# Shaping a minibinder against a flavodoxin-like domain

A phenylalanine at the start of a short, greasy helix is the landmark of this site on a flavodoxin-like domain-containing protein from Candidatus Bipolaricaulota. Beside it lie loops rich in glycine, serine and threonine. All structures and outcomes here are computed, and none has been checked by experiment.

Target sequence: MKTAVVYYSRFGTTRIVATALAQELGAEVREIKAVRECGFMGMGFRSVFGIRMPIRPMNLDFAGVERVVLCTPIWAGKPANPARTFLQEAKLEGKKLAIAFTTGGGETGPALEAVRKLAAGKGVEVKLLGAIVTRNKDEGKLRAEGKGLAGKLAG

Starting binder, 87 residues: ESLEEYAERLLAENPDDGEGLDELAAEARERFPDAAAEETARTIFAAAARTGDRRFRRVVREVKEDMDFPFDISDEEAERIFERALR

Predicted starting complex, target first:
Amino acid sequence: MKTAVVYYSRFGTTRIVATALAQELGAEVREIKAVRECGFMGMGFRSVFGIRMPIRPMNLDFAGVERVVLCTPIWAGKPANPARTFLQEAKLEGKKLAIAFTTGGGETGPALEAVRKLAAGKGVEVKLLGAIVTRNKDEGKLRAEGKGLAGKLAG
Amino acid sequence: ESLEEYAERLLAENPDDGEGLDELAAEARERFPDAAAEETARTIFAAAARTGDRRFRRVVREVKEDMDFPFDISDEEAERIFERALR
Repeated sequence: MKTAVVYYSRFGTTRIVATALAQELGAEVREIKAVRECGFMGMGFRSVFGIRMPIRPMNLDFAGVERVVLCTPIWAGKPANPARTFLQEAKLEGKKLAIAFTTGGGETGPALEAVRKLAAGKGVEVKLLGAIVTRNKDEGKLRAEGKGLAGKLAG
Repeated sequence: ESLEEYAERLLAENPDDGEGLDELAAEARERFPDAAAEETARTIFAAAARTGDRRFRRVVREVKEDMDFPFDISDEEAERIFERALR
């Protein structure tokens, strides 16, 4: 199945997970970049108050791709704001969408529901691939866990 | 009445176990429609910090616990970061 991995990463941990997953799948990779990155307070503040974060121009067309895997941190019970902007703007109609979360250790349910609400407006199937706790893990562990998510797509 | 004065009044009039700061910010946006959403939210949040409103600490702790940091920080350190950023 032709697959693209799309990710947003503020602290680098999601990038490690997403790139390890993409390498295991032989998938292309697309990075979501916010127009303006903020420090800890700014990112958290915007997450809690639901303030939209514009993303830099990127290829939002998935012609020729059957499945998109979105890797995003969870912030304040929701996907990171730039990843939410991606979901709102991307041409995902008719595609399979899988979600992999990175988290400091919180619950994933509200974030998955938020993704499903955005996807329902586009008629897109959503599969939760999994969640990886990033706290106190080195790059080797994060890569291993990212690679492990590929097995979830195979069955 | 300025946005800052309204924010303090809004916090004082609403119990801190009721509406959250995000909901109060939405009310302030209705009252001050020309203010940017970020400015309104920042003003409410800063007013909560200045007045010792417990909702400030609730927001700070929510962010600290949910963010995908590779390491831990304390409640007190997170509060100091937020207070400094609001200046």

The helical binder begins by covering the target's F40 (the landmark), M41, F45, V48 and F49, while one of its loops reaches the target's F11, T13 and R135. Each mutant is built on and compared with the template, the best design so far. Edits always refer to the binder, and target residues are marked as such.

## 1. E38Q+F69Y+A78L+F82Y

This mutant is a poorer predicted binder than the starting design. E38Q removes the charge that pairs with target R46, and the other edits enlarge side chains resting on target F40. Crowding is plausible, but with no reliable pose the cause stays open.

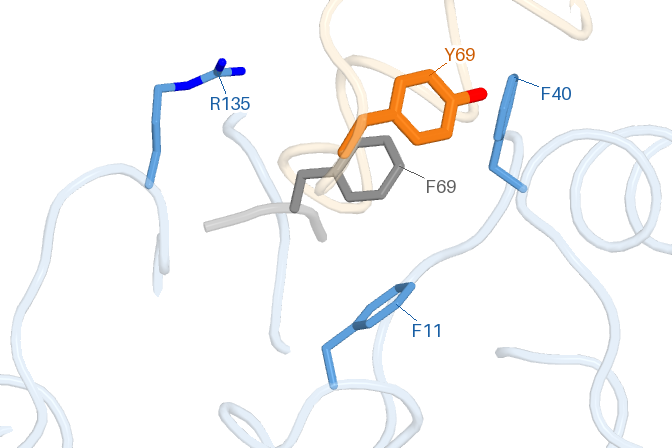
F69Y near target F11, F40 and R135, with the old side chain gray, the new one orange and target residues blue. Dashes in these pictures mark polar contacts in a single prediction; the text follows the consensus of the predictions, so the two can differ.

## 2. E38D+D68F+F82L+A85K

The modelled interface deteriorates, and the binder's placement becomes uncertain. D68F gives up a side chain that hydrogen-bonds to target T13 and W75, and E38D shortens the salt-bridging acid. F82L and A85K put a smaller group and a charge beside nonpolar target M41. Any of these could contribute.

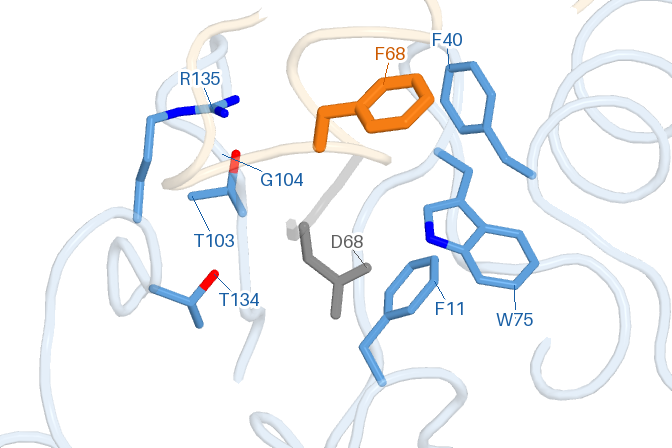
D68F laid onto the earlier pose, with target F11, F40, W75 and R135.

## 3. L21V+F45Y+F69N+I73R

These edits are predicted to impair binding. L21V shortens a contact with target F49, while F45Y and F69N bring polar groups to positions that lie against target aromatic rings. Residue 73 has no stable partner to lose. Poorer hydrophobic packing is only a guess, since no dependable pose emerges.

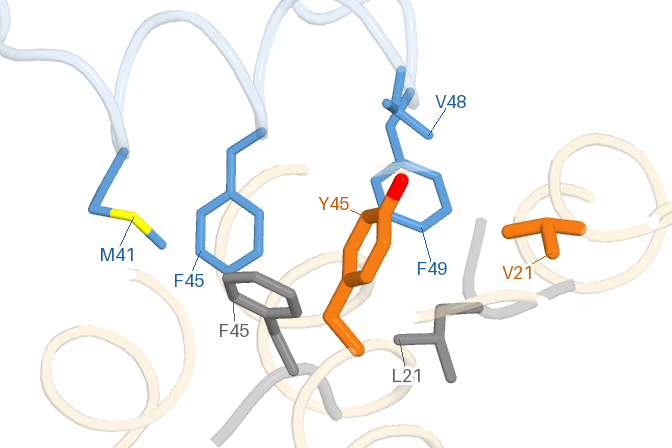
F45Y and L21V beside target M41, F45, V48 and F49.

## 4. F45W+F69M+I73R

This combination is superior by the score and becomes the template. Binder W45 keeps the contacts with target F45 and F49 but trades target M41 for G44, whose lack of a side chain may leave room for the broad indole. M69 touches target F11 but lets go of target F40, and R73 remains without a steady partner.

The pose shifts, bringing binder F56 onto target M41 and binder V60 onto target F40, while the salt bridge to target R46 breaks. Better seating on the helix may explain the gain, though no single edit can claim it.

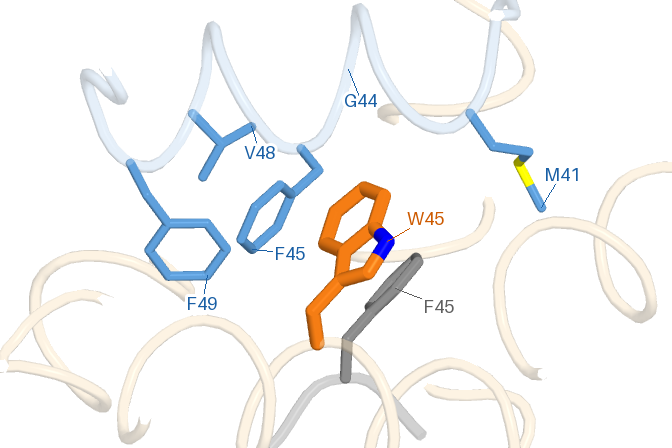
F45W among target M41, G44, F45, V48 and F49.

## 5. V63F+M67S+A78L

The result is inferior by the score. Binder V63 sits against target F40, M43 and A76, whereas the larger F63 leaves A76 and reaches target G44 and W75. S67 gives up methionine's packing on target F11 and F40 and only grazes other residues, and L78 finds no lasting contact. Binder V59 and V60 also lose contacts with the target helix, suggesting disturbed packing.

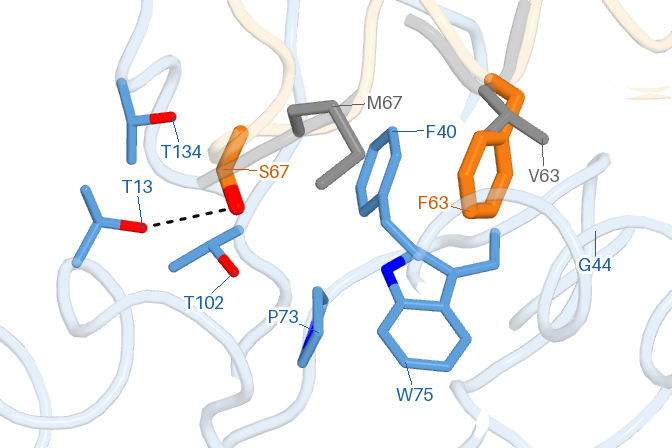
V63F and M67S with target T13, F40, G44, P73 and W75.

## 6. A7V+T40L+M69F+F71A

Here the modelled interface deteriorates sharply. Of the replaced residues, only M69 has a steady contact, with target F11, and F69 fails to keep it. The pose moves: binder D66 loses hydrogen bonds to target T103 and G104, and a new salt bridge from binder E65 to target R135 does not compensate. The edits may act indirectly, through the binder's shape.

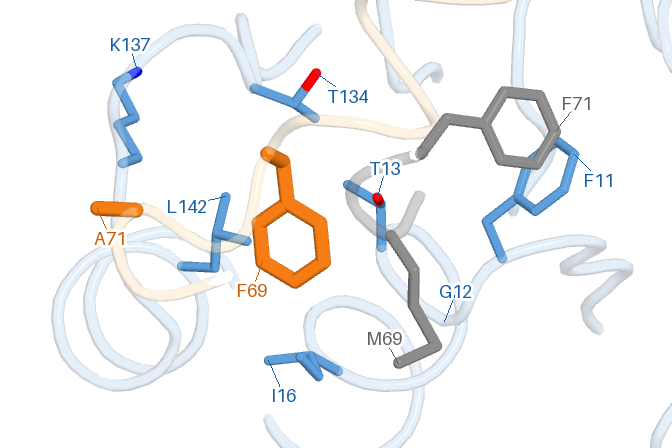
M69F and F71A, with the old binder laid onto the new pose, near target F11, G12, T13 and K137.

## 7. M67S

This single edit is predicted to improve binding and joins the template. Serine stays against target F11 but releases target F40. Elsewhere, binder W45 gains target M41 and binder V60 loses target F40. A small residue may let the loop settle more easily. Since M67S helps alone, the loss in mutant 5 probably comes from its companions.

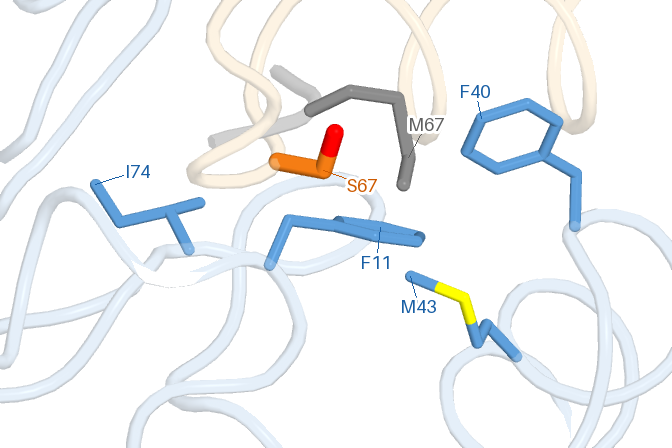
M67S beside target F11, F40, M43 and I74.

## 8. V63F

On its own, V63F makes a far poorer predicted binder. Valine fits among target F40, M43 and A76, whereas phenylalanine yields no trustworthy pose. The likely reading is that this space is too tight to take a ring comfortably.

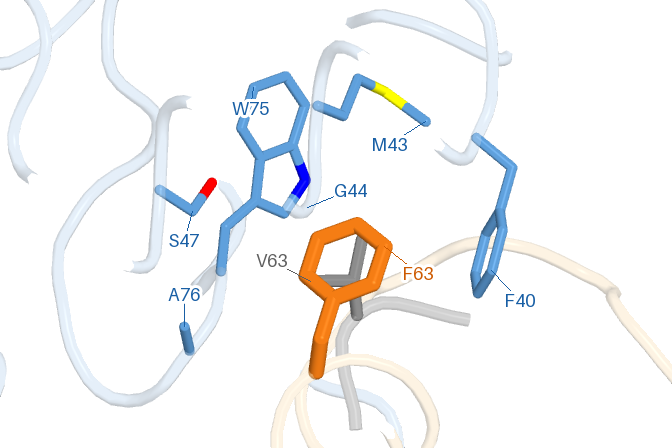
V63F among target F40, M43, G44, W75 and A76.

## 9. V63N+E65K+D66E+D68E

Predicted binding is severely impaired, and no convincing pose remains. In the template, binder D68 hydrogen-bonds to target S9 and T14 and to the backbone of target R10, F11, G12 and T14. Such a nest of donors suits a precisely placed carboxylate, and glutamate may overshoot it.

However, D66E also lengthens the partner of target T103, V63N makes a nonpolar contact polar, and E65K reverses a charge beside target G104.

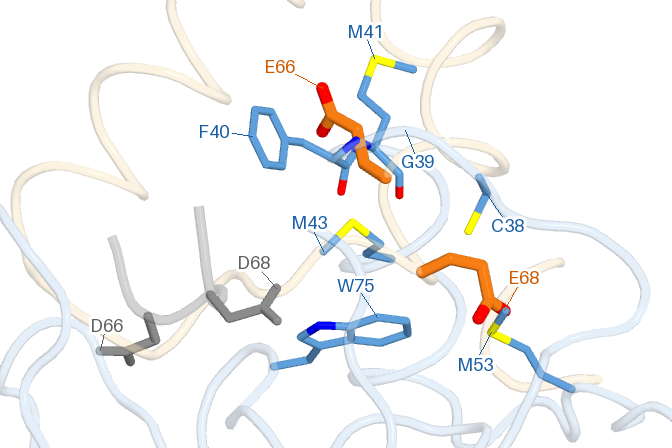
D68E and D66E laid onto the earlier pose, with target C38, F40, M43 and W75.

## 10. E38I+A41I+D68V

This mutant is far inferior by the score. Valine at 68 cannot accept the side-chain hydrogen bonds offered by the target's S9–T14 loop. A41I adds bulk against target F45 and F49, and E38I changes the residue on target I51. Losing the carboxylate at 68 is a strong suspect, but the model cannot place the binder with confidence.

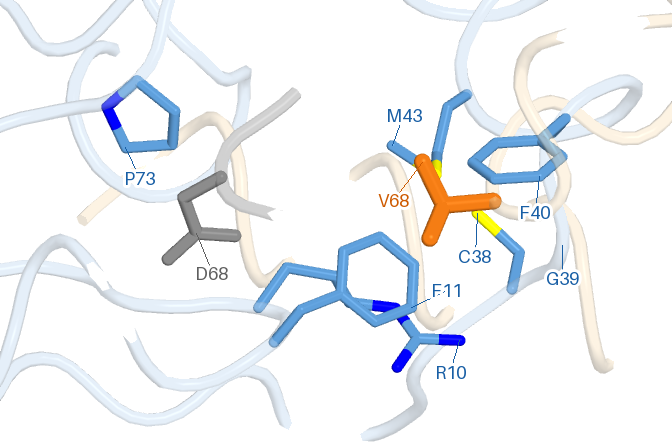
D68V laid onto the earlier pose, near target R10, F11, F40 and P73.

## 11. A25F+R73F+I81W

The modelled interface deteriorates greatly. Yet every new ring finds a partner: F25 keeps target F49, F73 gains target F40, and W81 adds target M41 to its contact with F40. Even the salt bridge to target R46 returns. Meanwhile binder D22, F56 and V59 lose contacts along the target helix, so the added bulk may displace better packing.

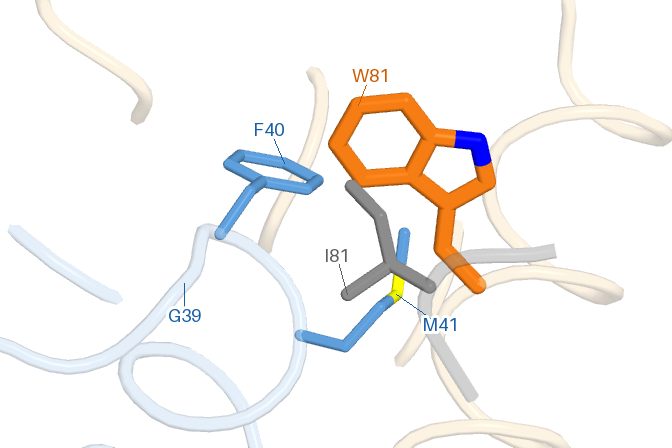
I81W beside target G39, F40 and M41.

## 12. A41N+R42Y+E62V+D68E

These changes give a much poorer predicted binder, with no settled pose. R42Y removes a positive charge near target R46, which ought to be welcome. But A41N puts an amide against target F45 and F49, E62V alters a contact with target A76, and D68E again lengthens the acid in the hydrogen-bond nest.

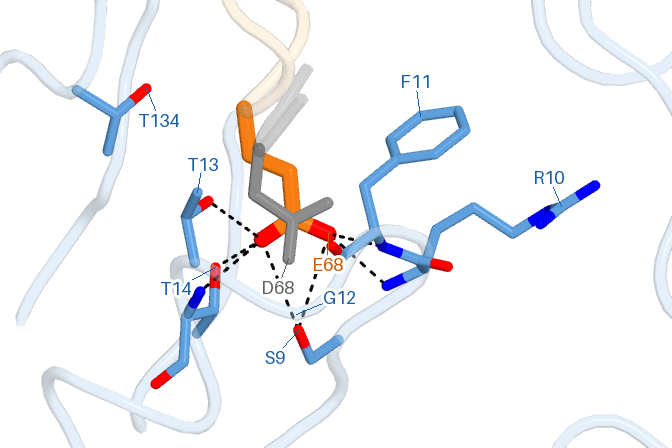
D68E at the target loop spanning S9 to T14, with T134 nearby.

## 13. R42F+F56L+D66I+D68E

By the score, this set is markedly inferior. D66I removes the side-chain hydrogen bond to target T103, F56L shrinks the cover on target M41, and R42F sets a ring by target F45. Like the other mutants carrying D68E, it has no reliable pose, which implicates that edit without isolating it.

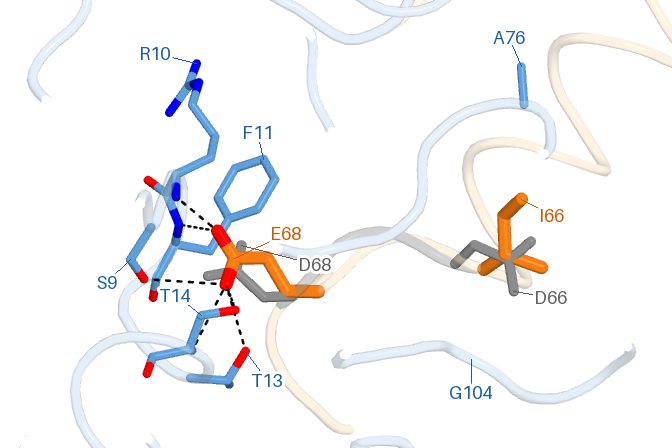
D68E and D66I with target S9, F11, T13, T14, A76 and G104.

## 14. D22P+V60I+E65R+I81L

The modelled interface improves, and these edits are carried into the template. Nonpolar P22 adds target V48 to its contact with target F49, I60 stays on target M41, and L81 withdraws from target F40. R65 keeps the backbone hydrogen bond to target G104, now packs against that glycine, and bonds through its own backbone to target R135.

New hydrogen bonds also join binder K64, D66 and P70 to target R135, G105 and N136, respectively. This fuller network may underlie the gain, but the credit is shared.

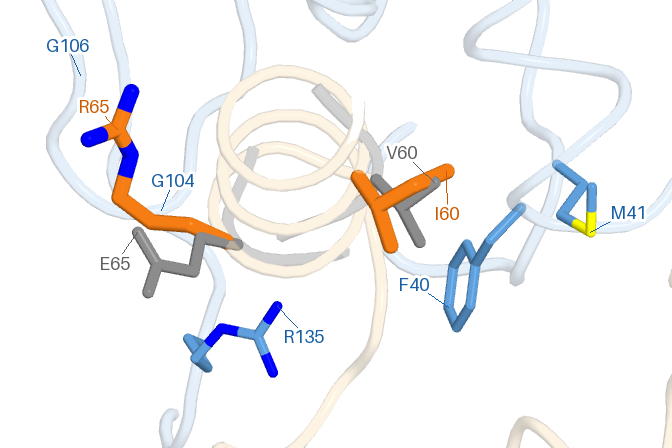
E65R and V60I with target F40, M41, G104, G106 and R135.

## 15. R42M+A49T+V63L+R65E

This mutant is predicted to impair binding heavily. M42 keeps target F45 without the charge repulsion, and T49 touches target M41 more firmly than alanine. However, L63 swaps target A76 for W75, and E65 retains only its backbone bond to target G104. Binder K64 and D66 lose their recently gained hydrogen bonds. Either extra bulk at 63 or the reversal at 65 could be responsible.

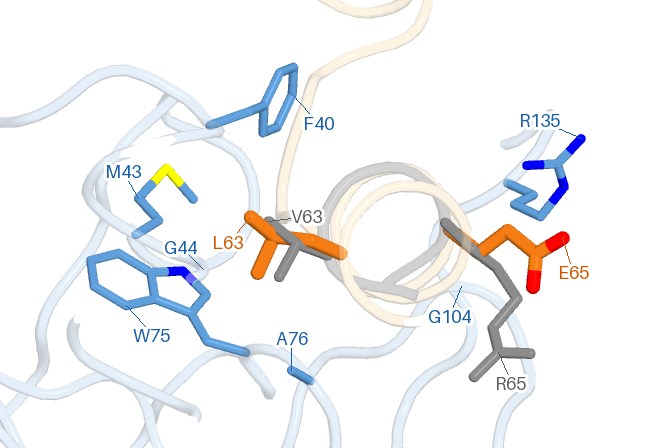
V63L and R65E near target F40, M43, W75, A76, G104 and R135.

## 16. V63F

On the current template, V63F is far inferior by the score. This time a pose is available: the ring stays on target F40 and M43 but leaves target A76 for G44 and W75. The binder shifts, with its W45 losing target G44 and its F56 losing target M41. The ring seems to act as a wedge.

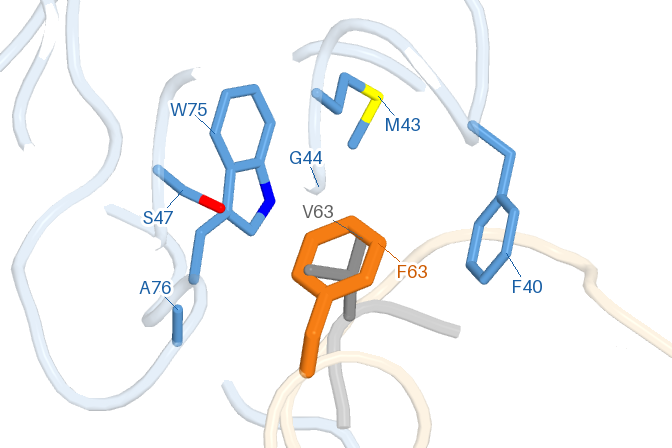
V63F with target F40, M43, G44, S47, W75 and A76.

## 17. E38Y+A41D+I44M+S67L

A much poorer predicted binder results, and its position is unresolved. A41D places a charge against target F45 and F49, and S67L restores bulk beside target F11, where a small residue is favored over methionine. Both are plausible liabilities. The effects of E38Y by target I51, and of I44M at the edge of target F49, cannot be separated from them.

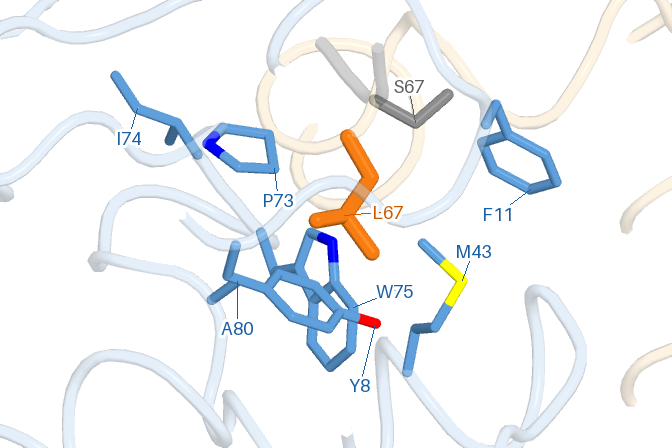
S67L laid onto the earlier pose, among target F11, M43, P73, I74 and W75.

## 18. A78L

With this edit the modelled interface deteriorates. Leucine rests on target F40 just as alanine does, gaining no new partner. Binder D68 picks up a hydrogen bond to target T13, while binder D66 loses one to target G105. The contacts do not clearly explain the decline.

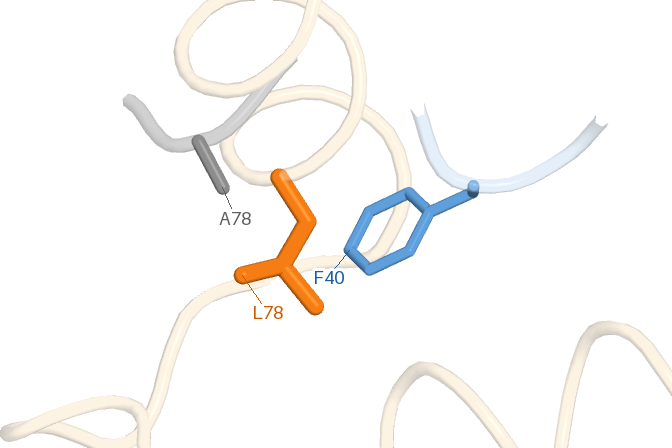
A78L against target F40.

## What the target wants from a binder

The best design is mutant 14, which carries D22P+F45W+V60I+E65R+M67S+F69M+I73R+I81L. It is a far better predicted binder than the start, and its interface is modelled with confidence.

Final sequence: ESLEEYAERLLAENPDDGEGLPELAAEARERFPDAAAEETARTIWAAAARTGDRRFRRVIREVKRDSDMPFDRSDEEAERLFERALR

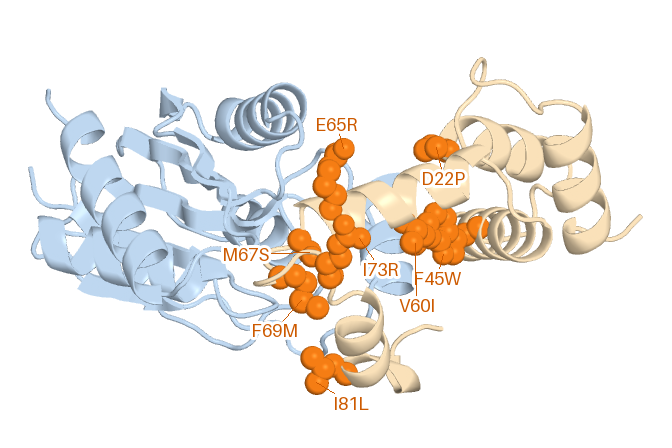
The final complex, with the target pale blue, the binder pale orange and the changed side chains as orange spheres.

Along the target helix from F40 to F49, the predictions favor a close-fitting nonpolar surface. Binder W45 spans target M41, G44, F45 and F49, supported by binder L21, P22, A41, F56, V59 and I60. Single edits favor modest side chains around target F40 and F11: valine over phenylalanine at binder position 63, serine over methionine at 67, and alanine over leucine at 78.

At the target's loops, the predictions favor short acids and backbone hydrogen bonds. Binder D68 fills the target's S9–T14 nest, and binder D66 bonds to the backbone of target G104–G106. Binder K64, R65, P70, F71 and D72 engage target R135 and N136, mostly through backbone, with D72 adding a salt bridge. Every mutant that replaces D66 or D68 fares worse, although always alongside other edits.

The models argue against extra bulk around target F40 and, less directly, against polar groups facing target F45 and F49 or any change to those two aspartates. A salt bridge to target R46 appears dispensable.